# Reading a two-helix interface on a Kazal-like domain

The feature that stands out on this target is a phenylalanine at the end of a short helix, with an arginine just before it in the chain. Together they offer a binder a greasy aromatic surface beside a positive charge. The target is a Kazal-like domain-containing protein from the moth *Arctia plantaginis*; Kazal domains are best known as protease inhibitors. The binder is a designed miniprotein of 81 residues.

Target sequence: MAFTYGILLLVVAQMSTAFAHPPCACTRNFQPVCGSDAQTYNNKCLLDCASSQSETKITVYKDVSCESLRIPDSCICNAIHLPVCGNDGKTYSNECDLNCNKERFNKLLVVEHSGPCQSQ

Starting binder sequence: MPDEFMEDDIREMIRQVREMKDQMGGEAKEIFEQVENLQRQLERIRRRRRKKGDTEETYEMEEELLEQIFEYLIIIMFLLN

Everything below, structures and outcomes alike, comes from a structural model: these are plausible predictions that nobody has tested at the bench, and whether any of the designs really binds is unknown.

## The starting interface

The phenylalanine is the target's Phe105, and the arginine is Arg104. Two binder helices lie against this region. On helix 2, binder Glu30 forms a salt bridge with Arg104 and packs on Phe105, Gln34 also packs on Phe105, and Leu38, Gln41 and Arg44 continue toward target residues Asn106, Asp88 and Asn87. On helix 3, Met61, Glu64 and Leu65 cover target Leu108, while Phe70, Glu71 and Ile74 sit near Ser36, Tyr61, Lys62 and Ala38.

Each mutant below is built on the current lead, meaning the best design so far, and is compared with it. A mutant's changes are carried forward only if it becomes the new lead.

## From Arg104 across to Cys66

The first mutant is Glu30→Thr/Phe70→Trp/Glu71→Arg/Ile74→Val. In the starting design, Glu30 holds Arg104 and Phe105, and Phe70 packs on Ser36 and Tyr61. Glu71 hydrogen-bonds to Tyr61 and pairs with Lys62, and Ile74 packs on Ser36 and Ala38. The mutant is predicted to bind much worse, and the starting design stays the lead. The model does not settle on a placement for the new side chains, so there are no new contacts to read. One likely problem is that Arg71 brings a positive charge toward Lys62, but four changes came together and none can be blamed alone.

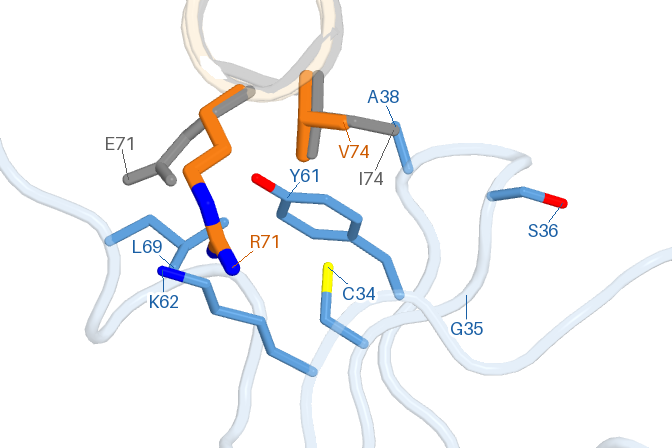
Glu71→Arg and Ile74→Val laid onto the earlier pose, with the old side chains gray, the new ones orange, and target residues including Ala38, Tyr61 and Lys62 blue. Only one of the repeated predictions is pictured each time, with dashes for its possible hydrogen bonds; some don't hold up in repeat predictions, and the text doesn't count them.

The next mutant is Phe78→Arg, near the end of helix 3. Phe78 packs only on the target's Glu67. With arginine here, the modelled interface improves, and this mutant becomes the current lead. Arg78 packs on Cys66 and Glu67, and its side chain hydrogen-bonds to the backbone of Leu69. It also sits close to Arg70, a like charge that the gains seem to outweigh. Elsewhere, binder Asn37 now packs on Lys90. A long, positive side chain probably suits the neighborhood of the acidic Glu67 better than a greasy ring does.

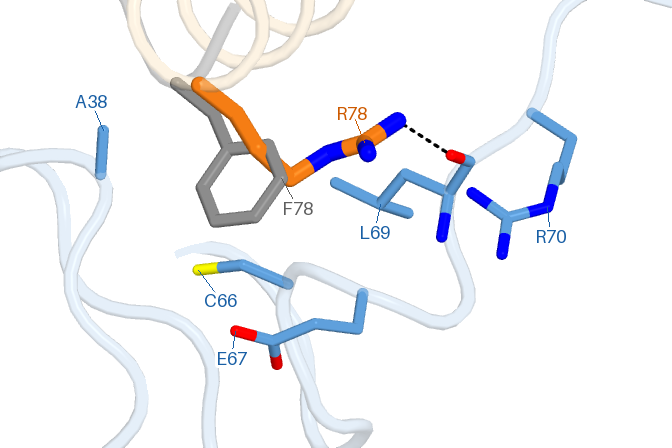
Phe78→Arg beside target residues Cys66, Glu67, Leu69 and Arg70.

Glu30→Val returns to the Arg104 corner, where Glu30 still makes its salt bridge and packs on Phe105. This mutant is predicted to bind worse, so the lead is unchanged. Val30 makes only slight contact with Phe105, and the salt bridge is gone, as is Asn37's packing on Lys90. The likely reason is simple: valine has no charge to offer Arg104.

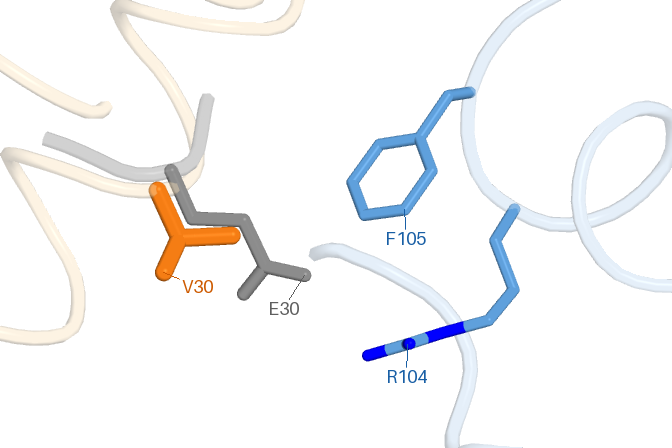
Glu30→Val beside target residues Arg104 and Phe105.

The following mutant combines Glu30→Gln/Ile31→Lys/Glu71→Ile/Tyr72→Glu. In the lead, Ile31 packs on target Ile71. Binder Glu71 bonds to Tyr61 and Lys62 and also packs on Leu69, while Tyr72 packs on Ile71 and Phe105 and hydrogen-bonds to the backbone of Phe105. The combination is computed to be strongly unfavorable and is not kept. No reliable position emerges for any of the four new side chains. The changes remove acids near Arg104 and Lys62 and put charges against the greasy Ile71, which plausibly hurts, though the share of each change is unknown.

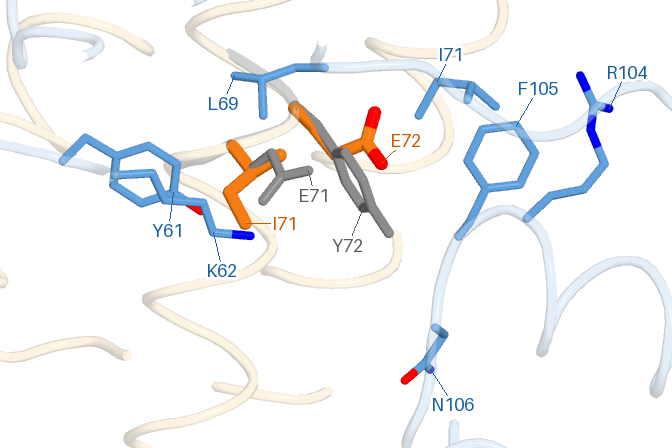
Glu71→Ile and Tyr72→Glu laid onto the earlier pose, near target residues Tyr61, Lys62, Ile71 and Phe105.

## Helix 2 along Phe105, Asp88 and Asn106

Gln34→His changes a residue in the middle of helix 2. Gln34 packs on Phe105 and hydrogen-bonds to the target's Asn101. The histidine mutant is predicted to bind more weakly, and the lead stays. His34 keeps the packing on Phe105 but loses the bond to Asn101, and Glu30's salt bridge with Arg104 disappears too. New packing by Glu64 on Lys107, and by Ile74 on Cys66 and Leu69, does not make up for this. The lost polar contacts may explain the result.

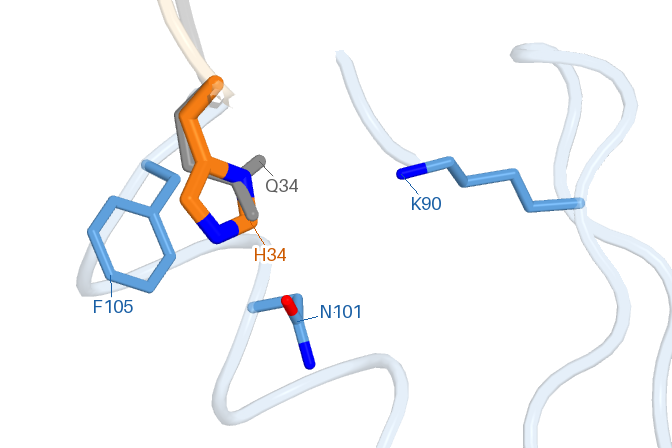
Gln34→His beside target residues Asn101 and Phe105.

Asn37→Thr comes next. Asn37 hydrogen-bonds to target Asp88 and packs on Lys90. The mutant is predicted to bind about as well as the current lead, which is retained. Thr37 packs on both Asp88 and Lys90 without the hydrogen bond, and Arg78 is no longer close to Arg70. Perhaps the retained packing is enough at this spot, or the small shifts cancel.

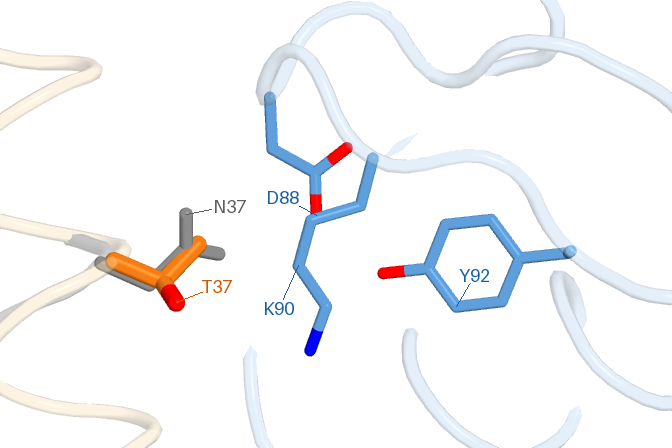
Asn37→Thr beside target residues Asp88 and Lys90.

The next mutant joins Glu30→Trp/Asn37→Ser/Glu64→Trp/Ile74→Val. The old residues reach widely: Glu30 to Arg104 and Phe105, Asn37 to Asp88 and Lys90, Glu64 to Leu108, and Ile74 to Cys34, Ala38 and Tyr61. The modelled interface deteriorates badly, and none of the changes is carried forward. The model gives no trustworthy pose for the new side chains. Two bulky tryptophans replace two acids here, a large change in size and charge that may be hard to absorb, but the individual effects cannot be separated.

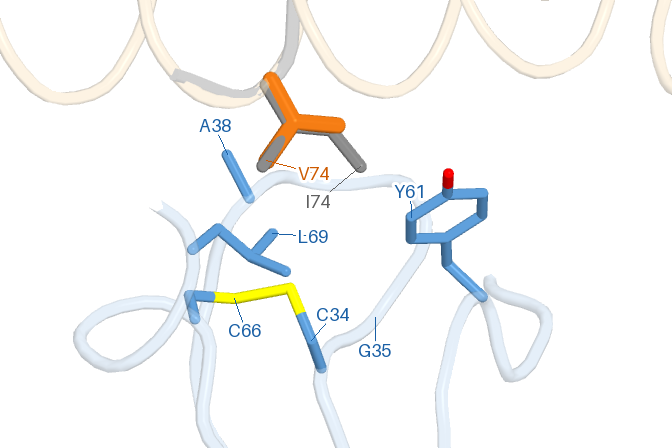
Ile74→Val laid onto the earlier pose, near target residues Cys34, Ala38, Tyr61 and Leu69.

Leu38→Met is a gentler change, one nonpolar side chain for another. Leu38 packs on Asn106. The outcome is essentially level with the lead, which stays in place. Met38 touches Phe105 as well as Asn106. Arg44 gains packing on Asp88 and Gly89, and Arg48 gains a salt bridge with target Glu112. Against that, Asn37 loses Lys90, Met61 loses Leu108, and Gln68 loses its packing on Lys107. The gains and losses plausibly balance.

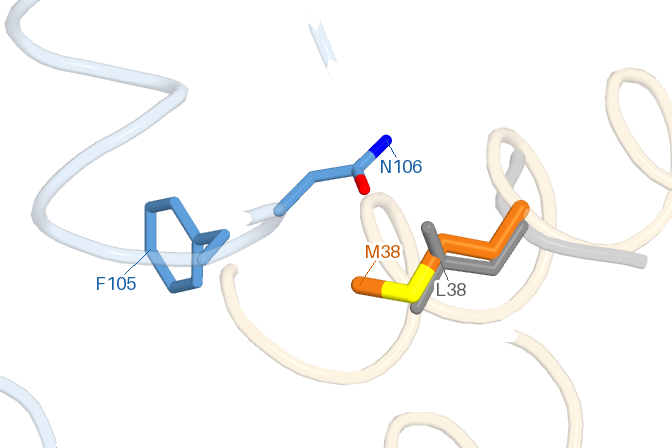
Leu38→Met beside target residues Phe105 and Asn106.

The same position appears in Leu38→His/Gln41→Tyr/Arg44→Asn/Gln68→Glu. Gln41 packs on Asp88 and hydrogen-bonds to Asn106, and Arg44's side chain bonds to the backbone of Asn87. Gln68 packs on Asn106 and Lys107 and bonds to the backbone of Lys107. This mutant is predicted to bind far worse than the lead and is dropped. Its new side chains have no dependable placement. Four neighboring contacts are altered at once, so the model offers no way to tell which loss matters most.

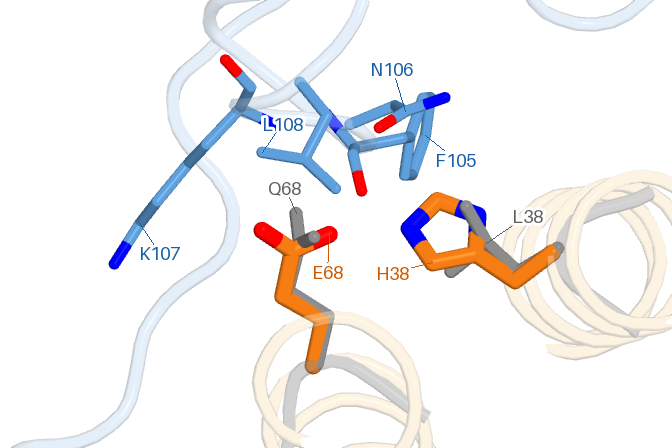
Leu38→His and Gln68→Glu laid onto the earlier pose, near target residues Phe105, Asn106, Lys107 and Leu108.

Glu30→Asp keeps the negative charge facing Arg104 but shortens the side chain by one carbon. Glu30 has both its salt bridge and its packing on Phe105 to lose. The shorter acid is computed to be unfavorable, and glutamate remains in the lead. Asp30 holds no lasting contact with the target, and Arg78 again moves out of Arg70's neighborhood. Most likely, aspartate is too short to reach Arg104 from here.

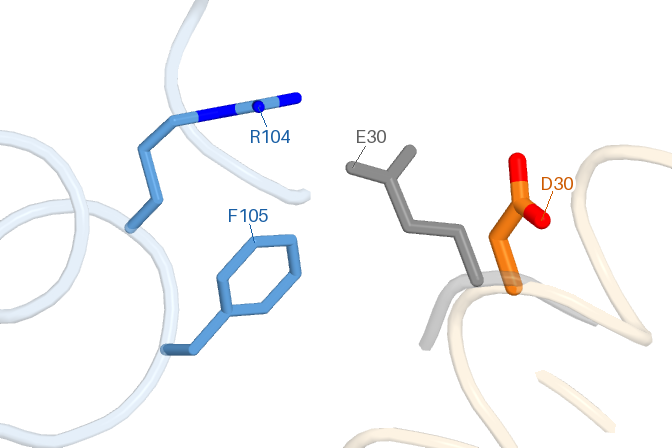
Glu30→Asp beside target residues Arg104 and Phe105.

## The Leu108 side

The next mutant is Met6→Leu/Arg18→Lys/Gln41→Met/Tyr72→Leu. Met6 and Arg18 have no lasting contact with the target. Gln41 packs on Asp88 and bonds to Asn106, and Tyr72 packs on Ile71 and Phe105 and bonds to the backbone of Phe105. Together, the changes are predicted to make the design bind better, and all four enter the new lead. Met41 packs on Asp88 and Leu108. Leu72 keeps Ile71 and Phe105 without the hydrogen bond, while Leu6 and Lys18 still touch nothing steadily. Ile74 gains Leu69, but Glu30 loses Phe105, Asn37 loses Lys90, and Met77 loses Ala38. Nonpolar Met41 against Leu108 is a reasonable source of the gain, but no single change can be given the credit.

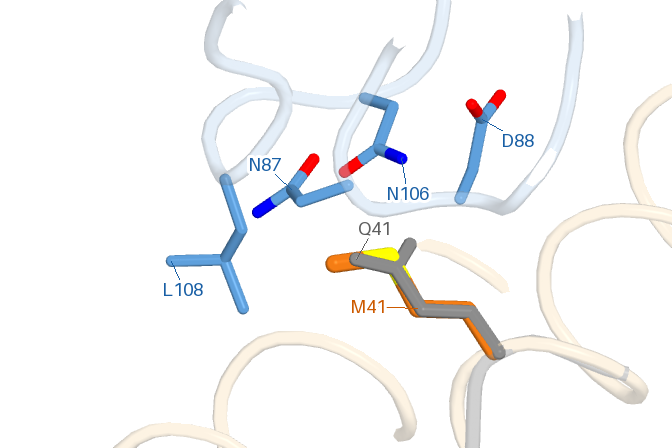
Gln41→Met beside target residues Asp88, Asn106 and Leu108.

Met61→Ala trims a side chain that packs on Leu108. The design is predicted to bind about as tightly as the current lead, which is kept. Ala61 makes hardly any contact with Leu108. Since Met41, Glu64 and Leu65 also cover that leucine, they probably share the work.

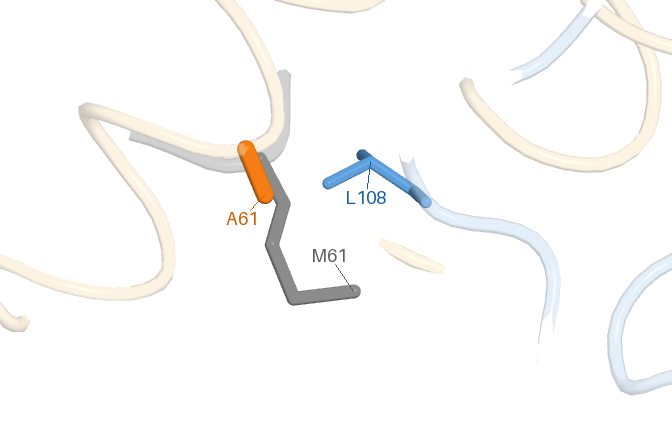
Met61→Ala beside target residue Leu108.

Gln68→Tyr tests an aromatic ring where Gln68 packs on Asn106 and Lys107 and bonds to the backbone of Lys107. The prediction barely moves, and the lead stays. Tyr68 still packs on both residues but drops the hydrogen bond. That bond may therefore count for little, or the larger ring may compensate for it.

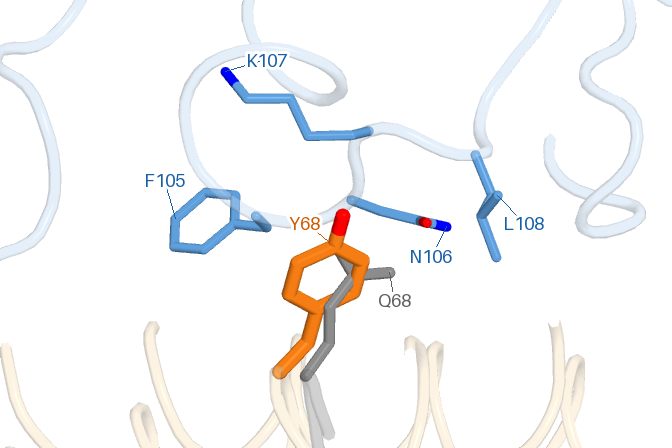
Gln68→Tyr beside target residues Asn106, Lys107 and Leu108.

## Around Tyr61 and Lys62

Glu67→Tyr sits one turn before binder residue 71 on helix 3. Glu67 contacts the target through its own backbone, which hydrogen-bonds to Tyr61. The mutant is computed to be neither better nor worse than the lead, which is unchanged. The backbone bond survives, as it can when only the side chain changes, and Tyr67 adds packing on Tyr61. That extra aromatic contact appears to bring no net gain.

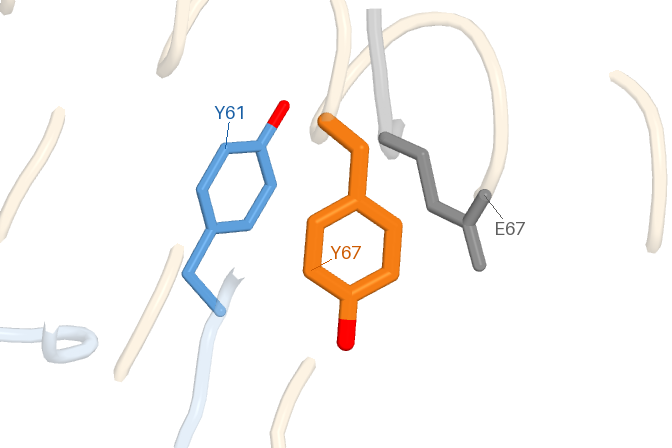
Glu67→Tyr beside target residue Tyr61.

Glu71→Asp shortens an acid that hydrogen-bonds to Tyr61, packs on Tyr61 and Leu69, and forms a salt bridge with Lys62. The modelled interface improves, and this mutant becomes the current lead. Asp71 keeps its contacts with Tyr61 and Lys62, giving up only Leu69. Meanwhile, Glu67 gains both packing and a salt bridge with Lys62. Having two acids near one lysine is the likely benefit.

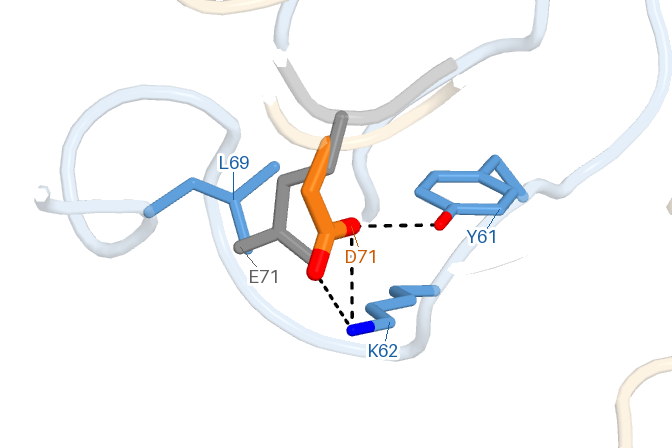
Glu71→Asp beside target residues Tyr61, Lys62 and Leu69.

## Leu38 beside Asn106

Leu38→Asn swaps a greasy side chain for a polar one where Leu38 packs on Asn106. It is predicted to bind about equally well, so leucine stays in the lead. Asn38 still packs on Asn106, and its side chain hydrogen-bonds to the backbone of Phe105. The new bond may simply offset the lost nonpolar surface.

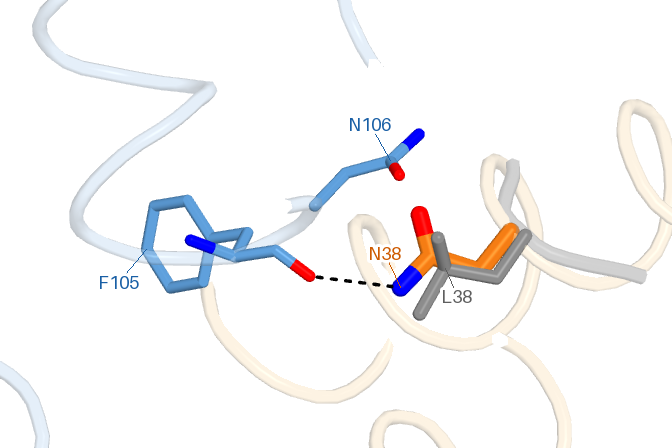
Leu38→Asn beside target residues Phe105 and Asn106.

Leu38→Phe puts an aromatic ring in the same place, starting from the same packing on Asn106. This mutant is predicted to bind much more weakly, and it is not kept. Yet Phe38 packs on both Phe105 and Asn106, and Glu30 regains its salt bridge with Arg104. The contacts do not explain the drop. Methionine touches the same two residues at no predicted cost, so the bulk of the ring is a possible cause, not a demonstrated one.

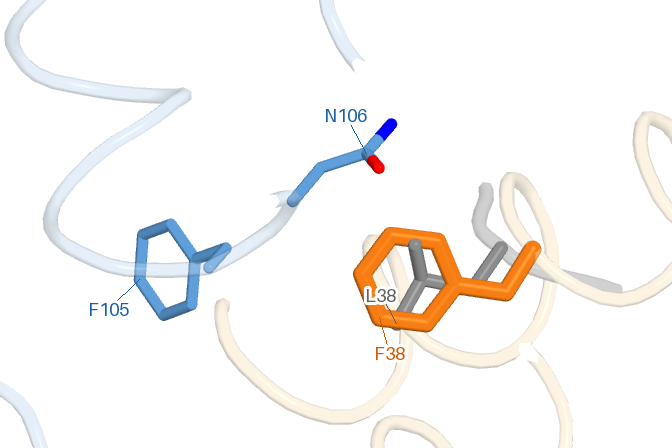
Leu38→Phe beside target residues Phe105 and Asn106.

## The best design

The best design is the lead that gained Glu71→Asp. It differs from the starting binder by Met6→Leu, Arg18→Lys, Gln41→Met, Glu71→Asp, Tyr72→Leu and Phe78→Arg, and it is predicted to bind far better than that start.

Final binder sequence: MPDEFLEDDIREMIRQVKEMKDQMGGEAKEIFEQVENLQRMLERIRRRRRKKGDTEETYEMEEELLEQIFDLLIIIMRLLN

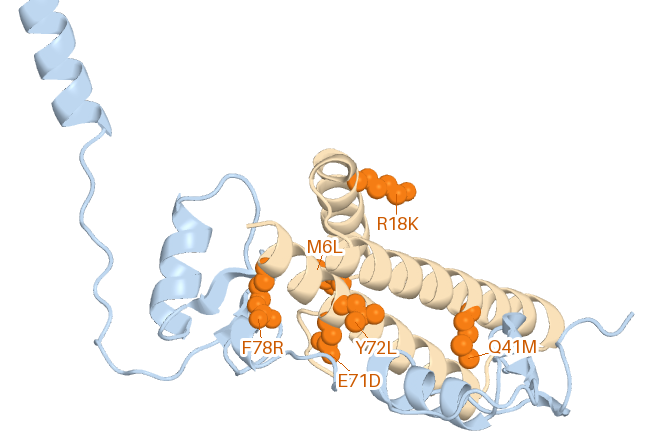
The whole final complex, with the target pale blue, the binder pale orange, and the side chains that differ from the start shown as orange spheres.

## What this target wants from a binder

The predictions favor acids facing Lys62. Binder position 71 should carry one, with aspartate modelled as better than glutamate; arginine and isoleucine there appear only in combinations that fail. Glu67 can add a second salt bridge, though tyrosine did equally well there before Asp71 was in place.

Near the target's Glu67, position 78 favors a long, positive side chain that can also bond to the backbone of Leu69. This is one of the clearest lessons, because the change was made alone.

Around Phe105 and Ile71, nonpolar packing from Ile31 and Leu72 is favored, and Gln34 is preferred to histidine. The leucine at 72 arrived with other changes, so its own value is uncertain. Glutamate at position 30 was preferred to valine and aspartate in earlier leads, although its contacts with Arg104 and Phe105 are not firmly present in the final model.

Leu108 wants nonpolar cover, which Met41 and Leu65 provide, with Met61 apparently expendable. Position 38 tolerates leucine, methionine or asparagine, but phenylalanine is best avoided. Positions 37 and 68 also accept some variation.

Finally, the predictions advise against changing several contact residues at once. Most such mutants fare far worse, and even the one that improves cannot show which change helped.